Side-chain swaps in a minibinder against a histidine kinase

The target is a histidine kinase, or possibly one domain of it, from unclassified Candidatus Margulisiibacteriota.

Target sequence: MDNSNSQIALHMPKGEKFLTVARLAASGIASKMNFPQDEIEDIKMALTEACNNTLPSFNECKNNICINFLMQSDKLEITIEDKSQILEKEDYEKKNALGISFIKSLMDEMEYITDKKLGTTIKMSKYKDG

Starting binder, 82 residues: DDDDDDAERDRREIRRIRRKIRRLEIFLEIVALMIKEARREGDPEEREARLKRYNYYYRILKRMLRRAKRRLRRVERRLRRR

All structures and binding effects described here are computed predictions, not measurements.

Design 1. The starting binder serves as the template. The swap R67->H replaces an arginine on its second helix that lies against target D38 and forms salt bridges with D38 and D42. When it is introduced, the predicted complex is much weaker. H67 only grazes D38, and binder Y56 and R71 lose contacts, although K20 and R23 gain salt bridges to target D42 and D108. Histidine, shorter and mostly uncharged, probably cannot serve this acidic patch.

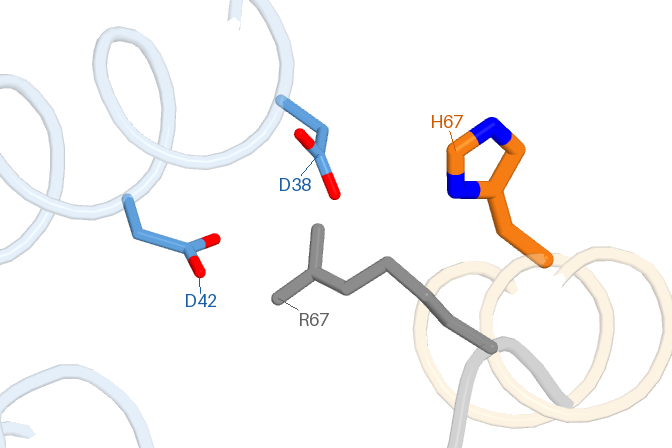
R67->H beside target D38 and D42, with the old side chain gray, the new one orange and target residues blue. In every panel, a dashed line is a polar contact in that particular model; some don't hold up in repeat predictions, and the text doesn't count them.

Design 2. Y54->R changes a second-helix tyrosine that rests on target L98. Taken alone, this variant is predicted to bind less tightly than the template. R54 hardly reaches L98, which suggests that a flexible, charged chain covers the leucine less well than a flat ring does.

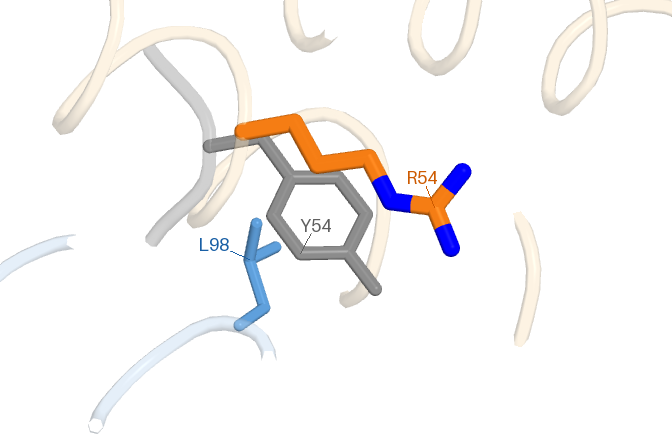
Y54->R with target L98.

Design 3. F27->M alters a first-helix phenylalanine in contact with target L98, S101 and F102. Introducing it leaves the predicted affinity about the same. M27 meets the same residues, and binder R16 gains a salt bridge to target D129. The aromatic ring appears dispensable here, and the template keeps F27.

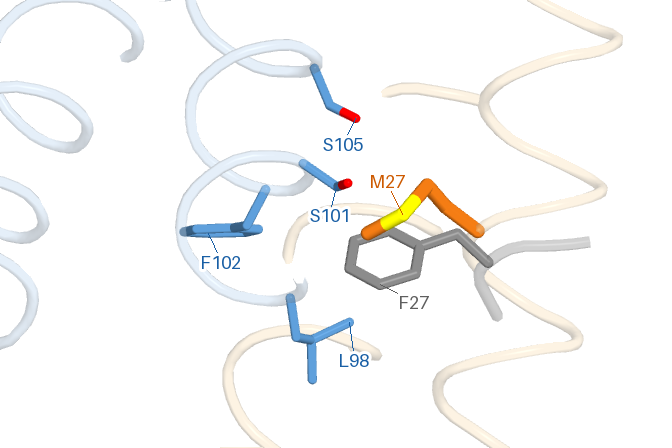
F27->M with target L98, S101, F102 and S105.

Design 4. Y57->D replaces a second-helix tyrosine that hydrogen-bonds to target E49 and packs against E49, L98 and F102. Its computed effect on binding is strongly unfavorable. The model finds no reliable placement for the binder, so new contacts cannot be described. Plausibly, aspartate both gives up the ring's packing and brings a negative charge toward E49.

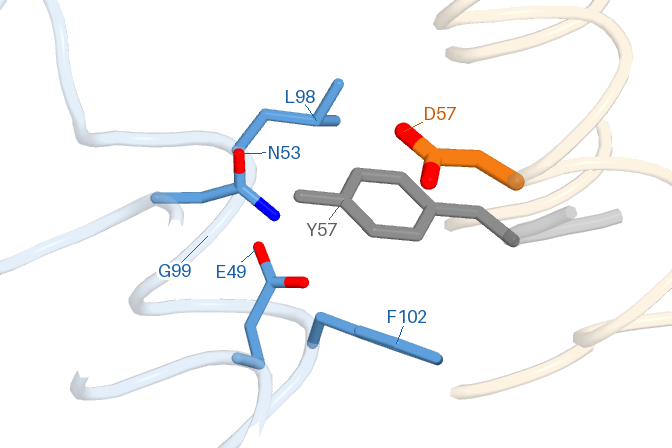
Y57->D with target E49, N53, L98, G99 and F102.

Design 5. I60->N changes a second-helix isoleucine that sits against target M45 and F102. With this swap, the binder is expected to hold the target less firmly. N60 still touches both, while the salt bridge from binder R71 to target D129 disappears. A polar amide between nonpolar side chains probably sheds water without finding hydrogen-bond partners in return.

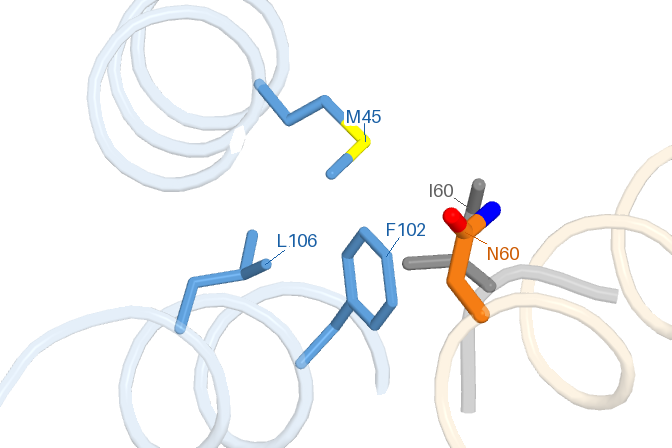
I60->N with target M45, F102 and L106.

Design 6. I60->V replaces the same isoleucine, in contact with target M45 and F102. The binder with this swap is predicted to outbind the template. V60 keeps both partners, so the contacts alone do not explain the gain. Valine stays hydrophobic while being one carbon smaller, and may fit the space more easily. This design becomes the template.

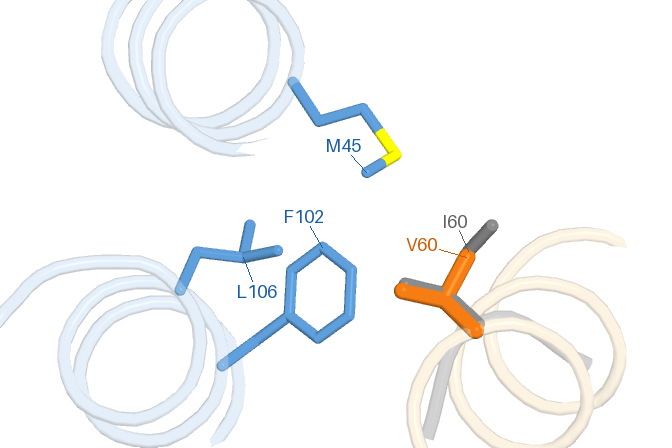
I60->V with target M45, F102 and L106.

Design 7. Y56->G replaces a second-helix tyrosine that leans on target F102. When it is introduced, the modelled complex is far weaker. G56 makes no lasting contact with the target. The loss of aromatic packing is a likely cause, and glycine may also loosen the helix that carries most of the interface.

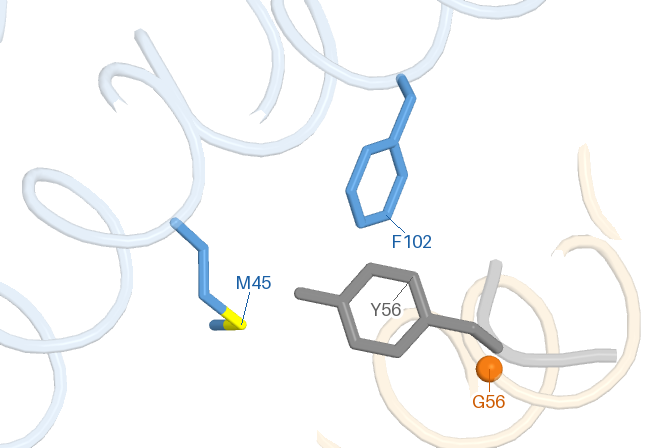
Y56->G with target M45 and F102.

Design 8. K takes the place of the tyrosine that hydrogen-bonds to target E49 and packs against L98 and F102, in the swap Y57->K. On its own, this variant is expected to bind much less tightly than the template. As with aspartate, no dependable pose emerges. Lysine could in principle pair with E49, so the two results suggest that the site needs tyrosine's ring and perhaps its hydroxyl, which neither charge replaces.

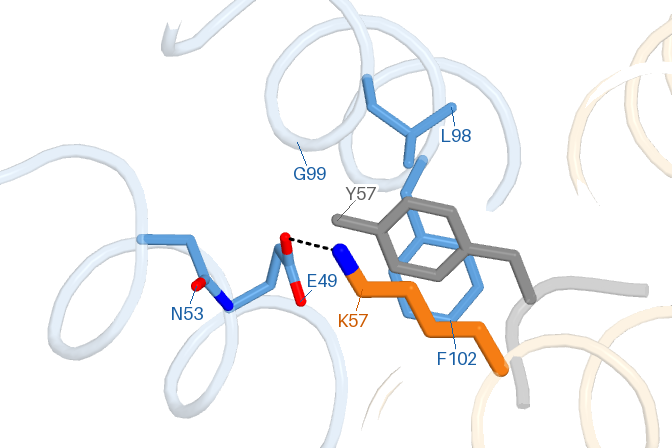
Y57->K with target E49, N53, L98, G99 and F102.

Design 9. F27->T changes the first-helix ring that meets target L98, S101 and F102. Introducing it leaves the computed affinity essentially unchanged. T27 only brushes S101 and S105, but binder V31 now packs against target L98, and binder Y57 against target G99. These contacts may make up for the missing ring. The template is retained.

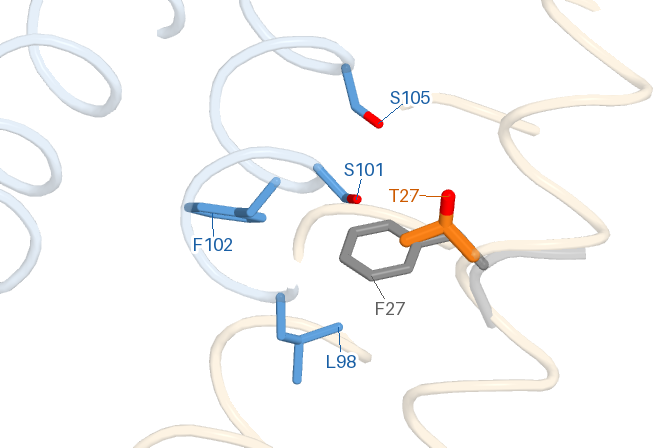
F27->T with target L98, S101, F102 and S105.

Design 10. L61->V alters a second-helix leucine that presses on target F102. The predicted effect on binding is strongly unfavorable. V61 still touches F102, but the binder shifts: its Y56 leaves target F102, M64 leaves S105, and R67 no longer packs on D38. Binder R16 gains a salt bridge to target E39, and K20 to D38 and D42, without offsetting the loss. Leucine's longer reach may be what seats the helix.

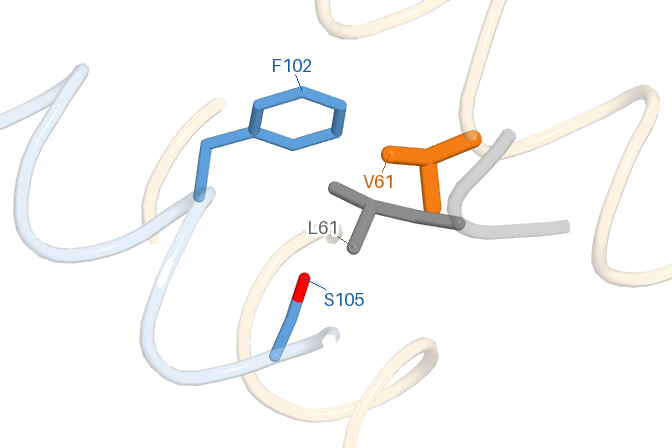
L61->V with target F102 and S105.

Design 11. R53->N replaces a second-helix arginine that forms a salt bridge with target E49 and lies against target N53. With this swap, the binder is predicted to hold the target far less firmly. The new asparagine merely skims target L98. Binder M64 loses target S105, while binder K20 gains a salt bridge to D42. Asparagine probably lacks both the length and the charge to engage E49.

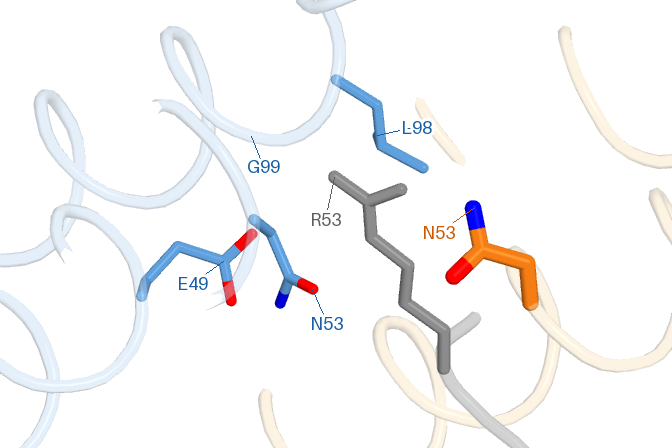
Binder swap R53->N with target E49, N53, L98 and G99.

Design 12. R67->D changes the arginine paired with target D38 and D42. The binder with this swap falls far below the template in predicted binding. D67 has no stable contact with the target, and its negative charge would be expected to repel both aspartates. Together with the histidine result, this points to a need for a long, positive side chain.

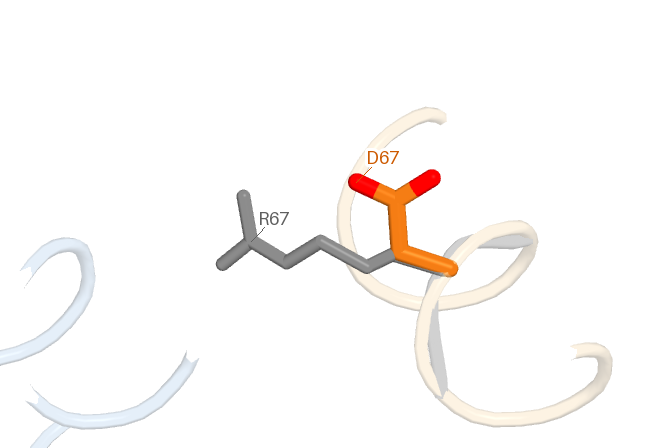
R67->D, with the old binder laid onto the new pose and no target residue close enough to be drawn.

Design 13. R53->E replaces the arginine that bridges to target E49 and touches target N53. When it is introduced, the computed complex is much weaker. E53 keeps no steady hold on the target. Repulsion from E49 may contribute, but neutral asparagine also fares badly, so losing the arginine's own interactions is the likelier common cause.

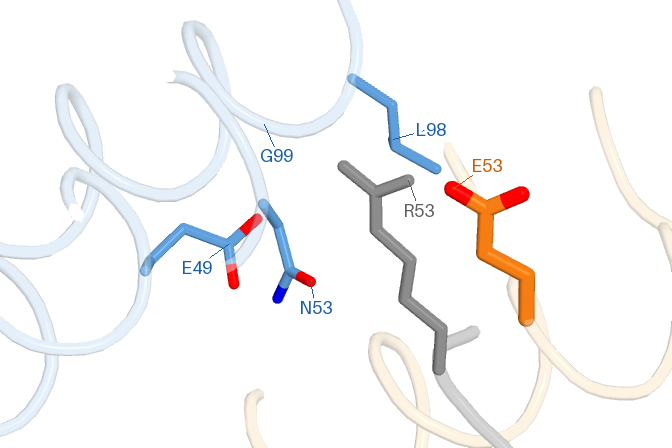
R53->E with target E49, N53, L98 and G99.

Design 14. R71->Q alters an arginine, farther along the second helix, that forms a salt bridge with target D129. Taken alone, this variant is predicted to bind about as tightly as the template. Q71 makes no persistent target contact. The bridge seems to add little, perhaps because D129 lies near the target's chain end, where mobility and water would weaken it. R71 stays in the template.

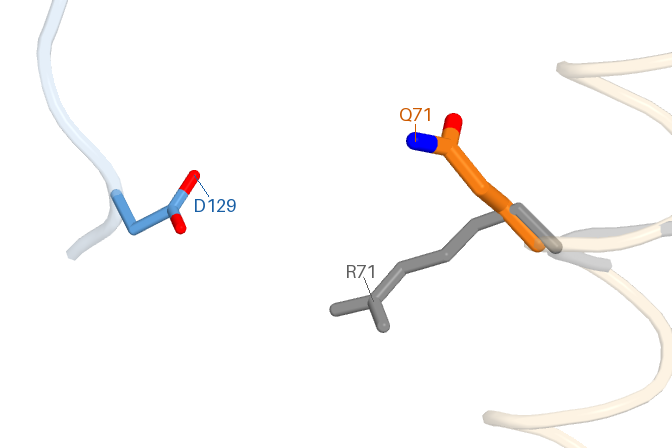
R71->Q with target D129.

Design 15. L24->V changes a first-helix leucine that only just reaches target S105. Introducing it lowers the predicted affinity. V24 touches S105 just as lightly, so target contacts do not account for the drop. Valine favors helices less than leucine does and may support the binder's own fold less well here.

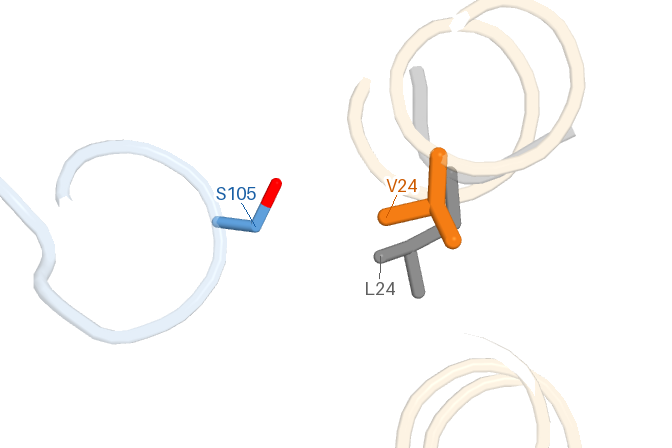
L24->V with target S105.

Design 16. F27->W replaces the phenylalanine lying against target L98, S101 and F102. Its modelled effect on binding is strongly unfavorable. W27 keeps L98 and S101 but loses F102. Threonine also gives up F102 at no evident cost, so tryptophan's bulk is the more likely problem: the large ring may crowd the interface.

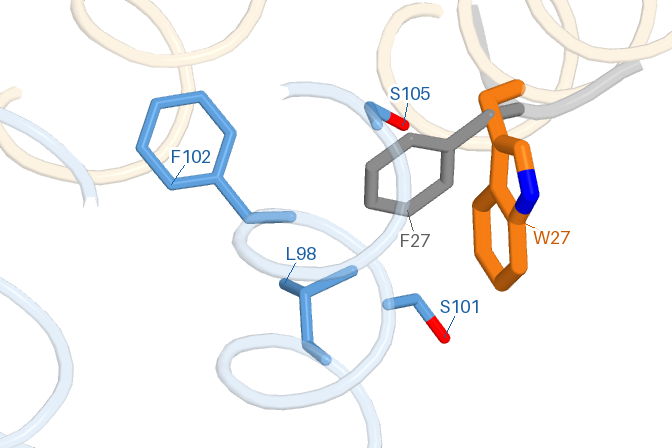
F27->W with target L98, S101, F102 and S105.

Design 17. M64->L changes a second-helix methionine that packs against target S105 and L106. With this swap, the binder is predicted to hold the target more firmly. L64 has the same partners, leaving the cause uncertain. Leucine is less flexible and may fill this spot while giving up less freedom on binding. This design becomes the template, carrying both V60 and L64.

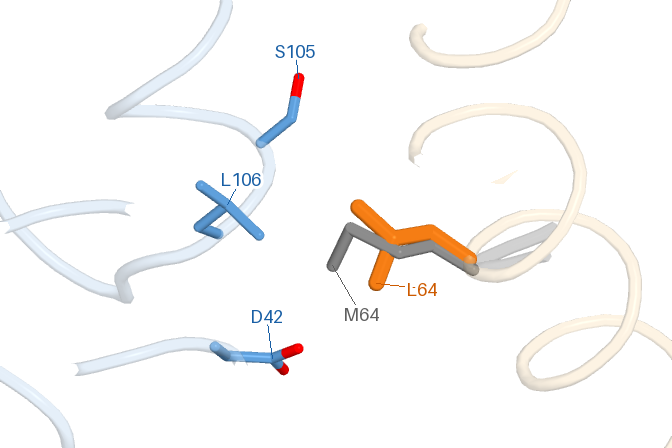
M64->L with target D42, S105 and L106.

Design 18. M34->A replaces a first-helix methionine resting on target L98. The binder with this swap roughly matches the template in predicted binding. A34 scarcely touches L98, while binder Y57 gains a contact with target G99. Other binder residues also cover L98, which may make the methionine redundant. The swap is not carried forward.

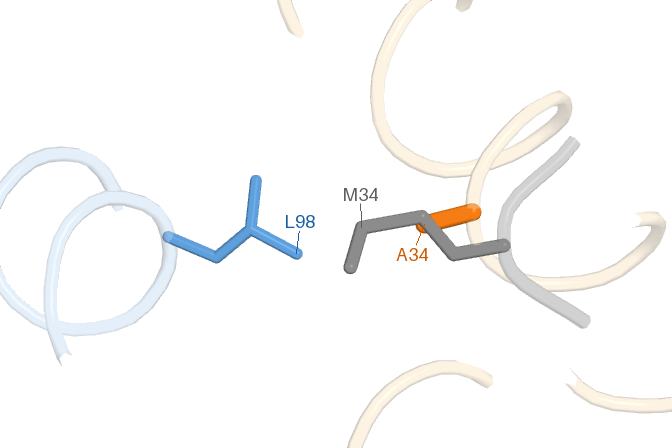
M34->A with target L98.

Design 19. R39->K alters a first-helix arginine that has no steady contact with the target. When it is introduced, the predicted complex is about as tight as before. K39 likewise stays out of the interface, and keeping the positive charge probably disturbs little else. The template stands.

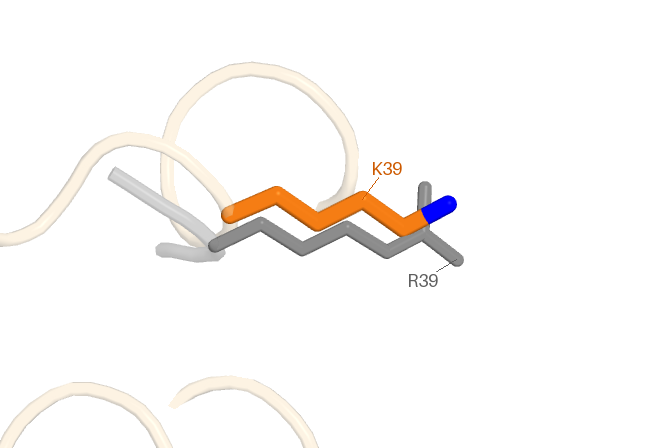
R39->K, with no target residue close enough to be drawn.

The best design overall is design 17, which combines I60->V and M64->L. It has a confidently modelled interface and is predicted to bind far better than the starting binder.

Final binder sequence: DDDDDDAERDRREIRRIRRKIRRLEIFLEIVALMIKEARREGDPEEREARLKRYNYYYRVLKRLLRRAKRRLRRVERRLRRR

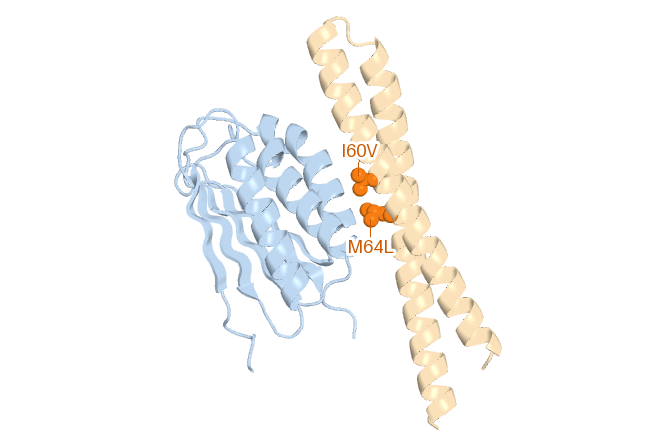
The whole final complex, with the target pale blue, the binder pale orange and the side chains that differ from the start as orange spheres.

The predictions favor a binder whose second helix covers the target's helical hydrophobic patch of M45, L98, F102 and L106 and pairs with the acidic residues beside it. On the binder, they favor tyrosine at 54 against target L98, at 56 against F102, and at 57, where it also hydrogen-bonds to E49. The aliphatic positions are sensitive to shape: valine is preferred at 60 against M45 and F102, leucine at 61 against F102, and leucine at 64 against S105 and L106. Arginines flank this core, with binder R53 pairing with target E49 and binder R67 with D38 and D42, although R67 also lies near the like-charged target K126.

Binder positions 34, 39 and 71 tolerate the swaps tried, and 27 accepts methionine or threonine. The predictions disfavor replacing R53 or R67 with shorter neutral or acidic residues, placing charge at 54 or 57, and using glycine at 56, a polar amide at 60, valine at 24 or 61, or a ring as large as tryptophan at 27.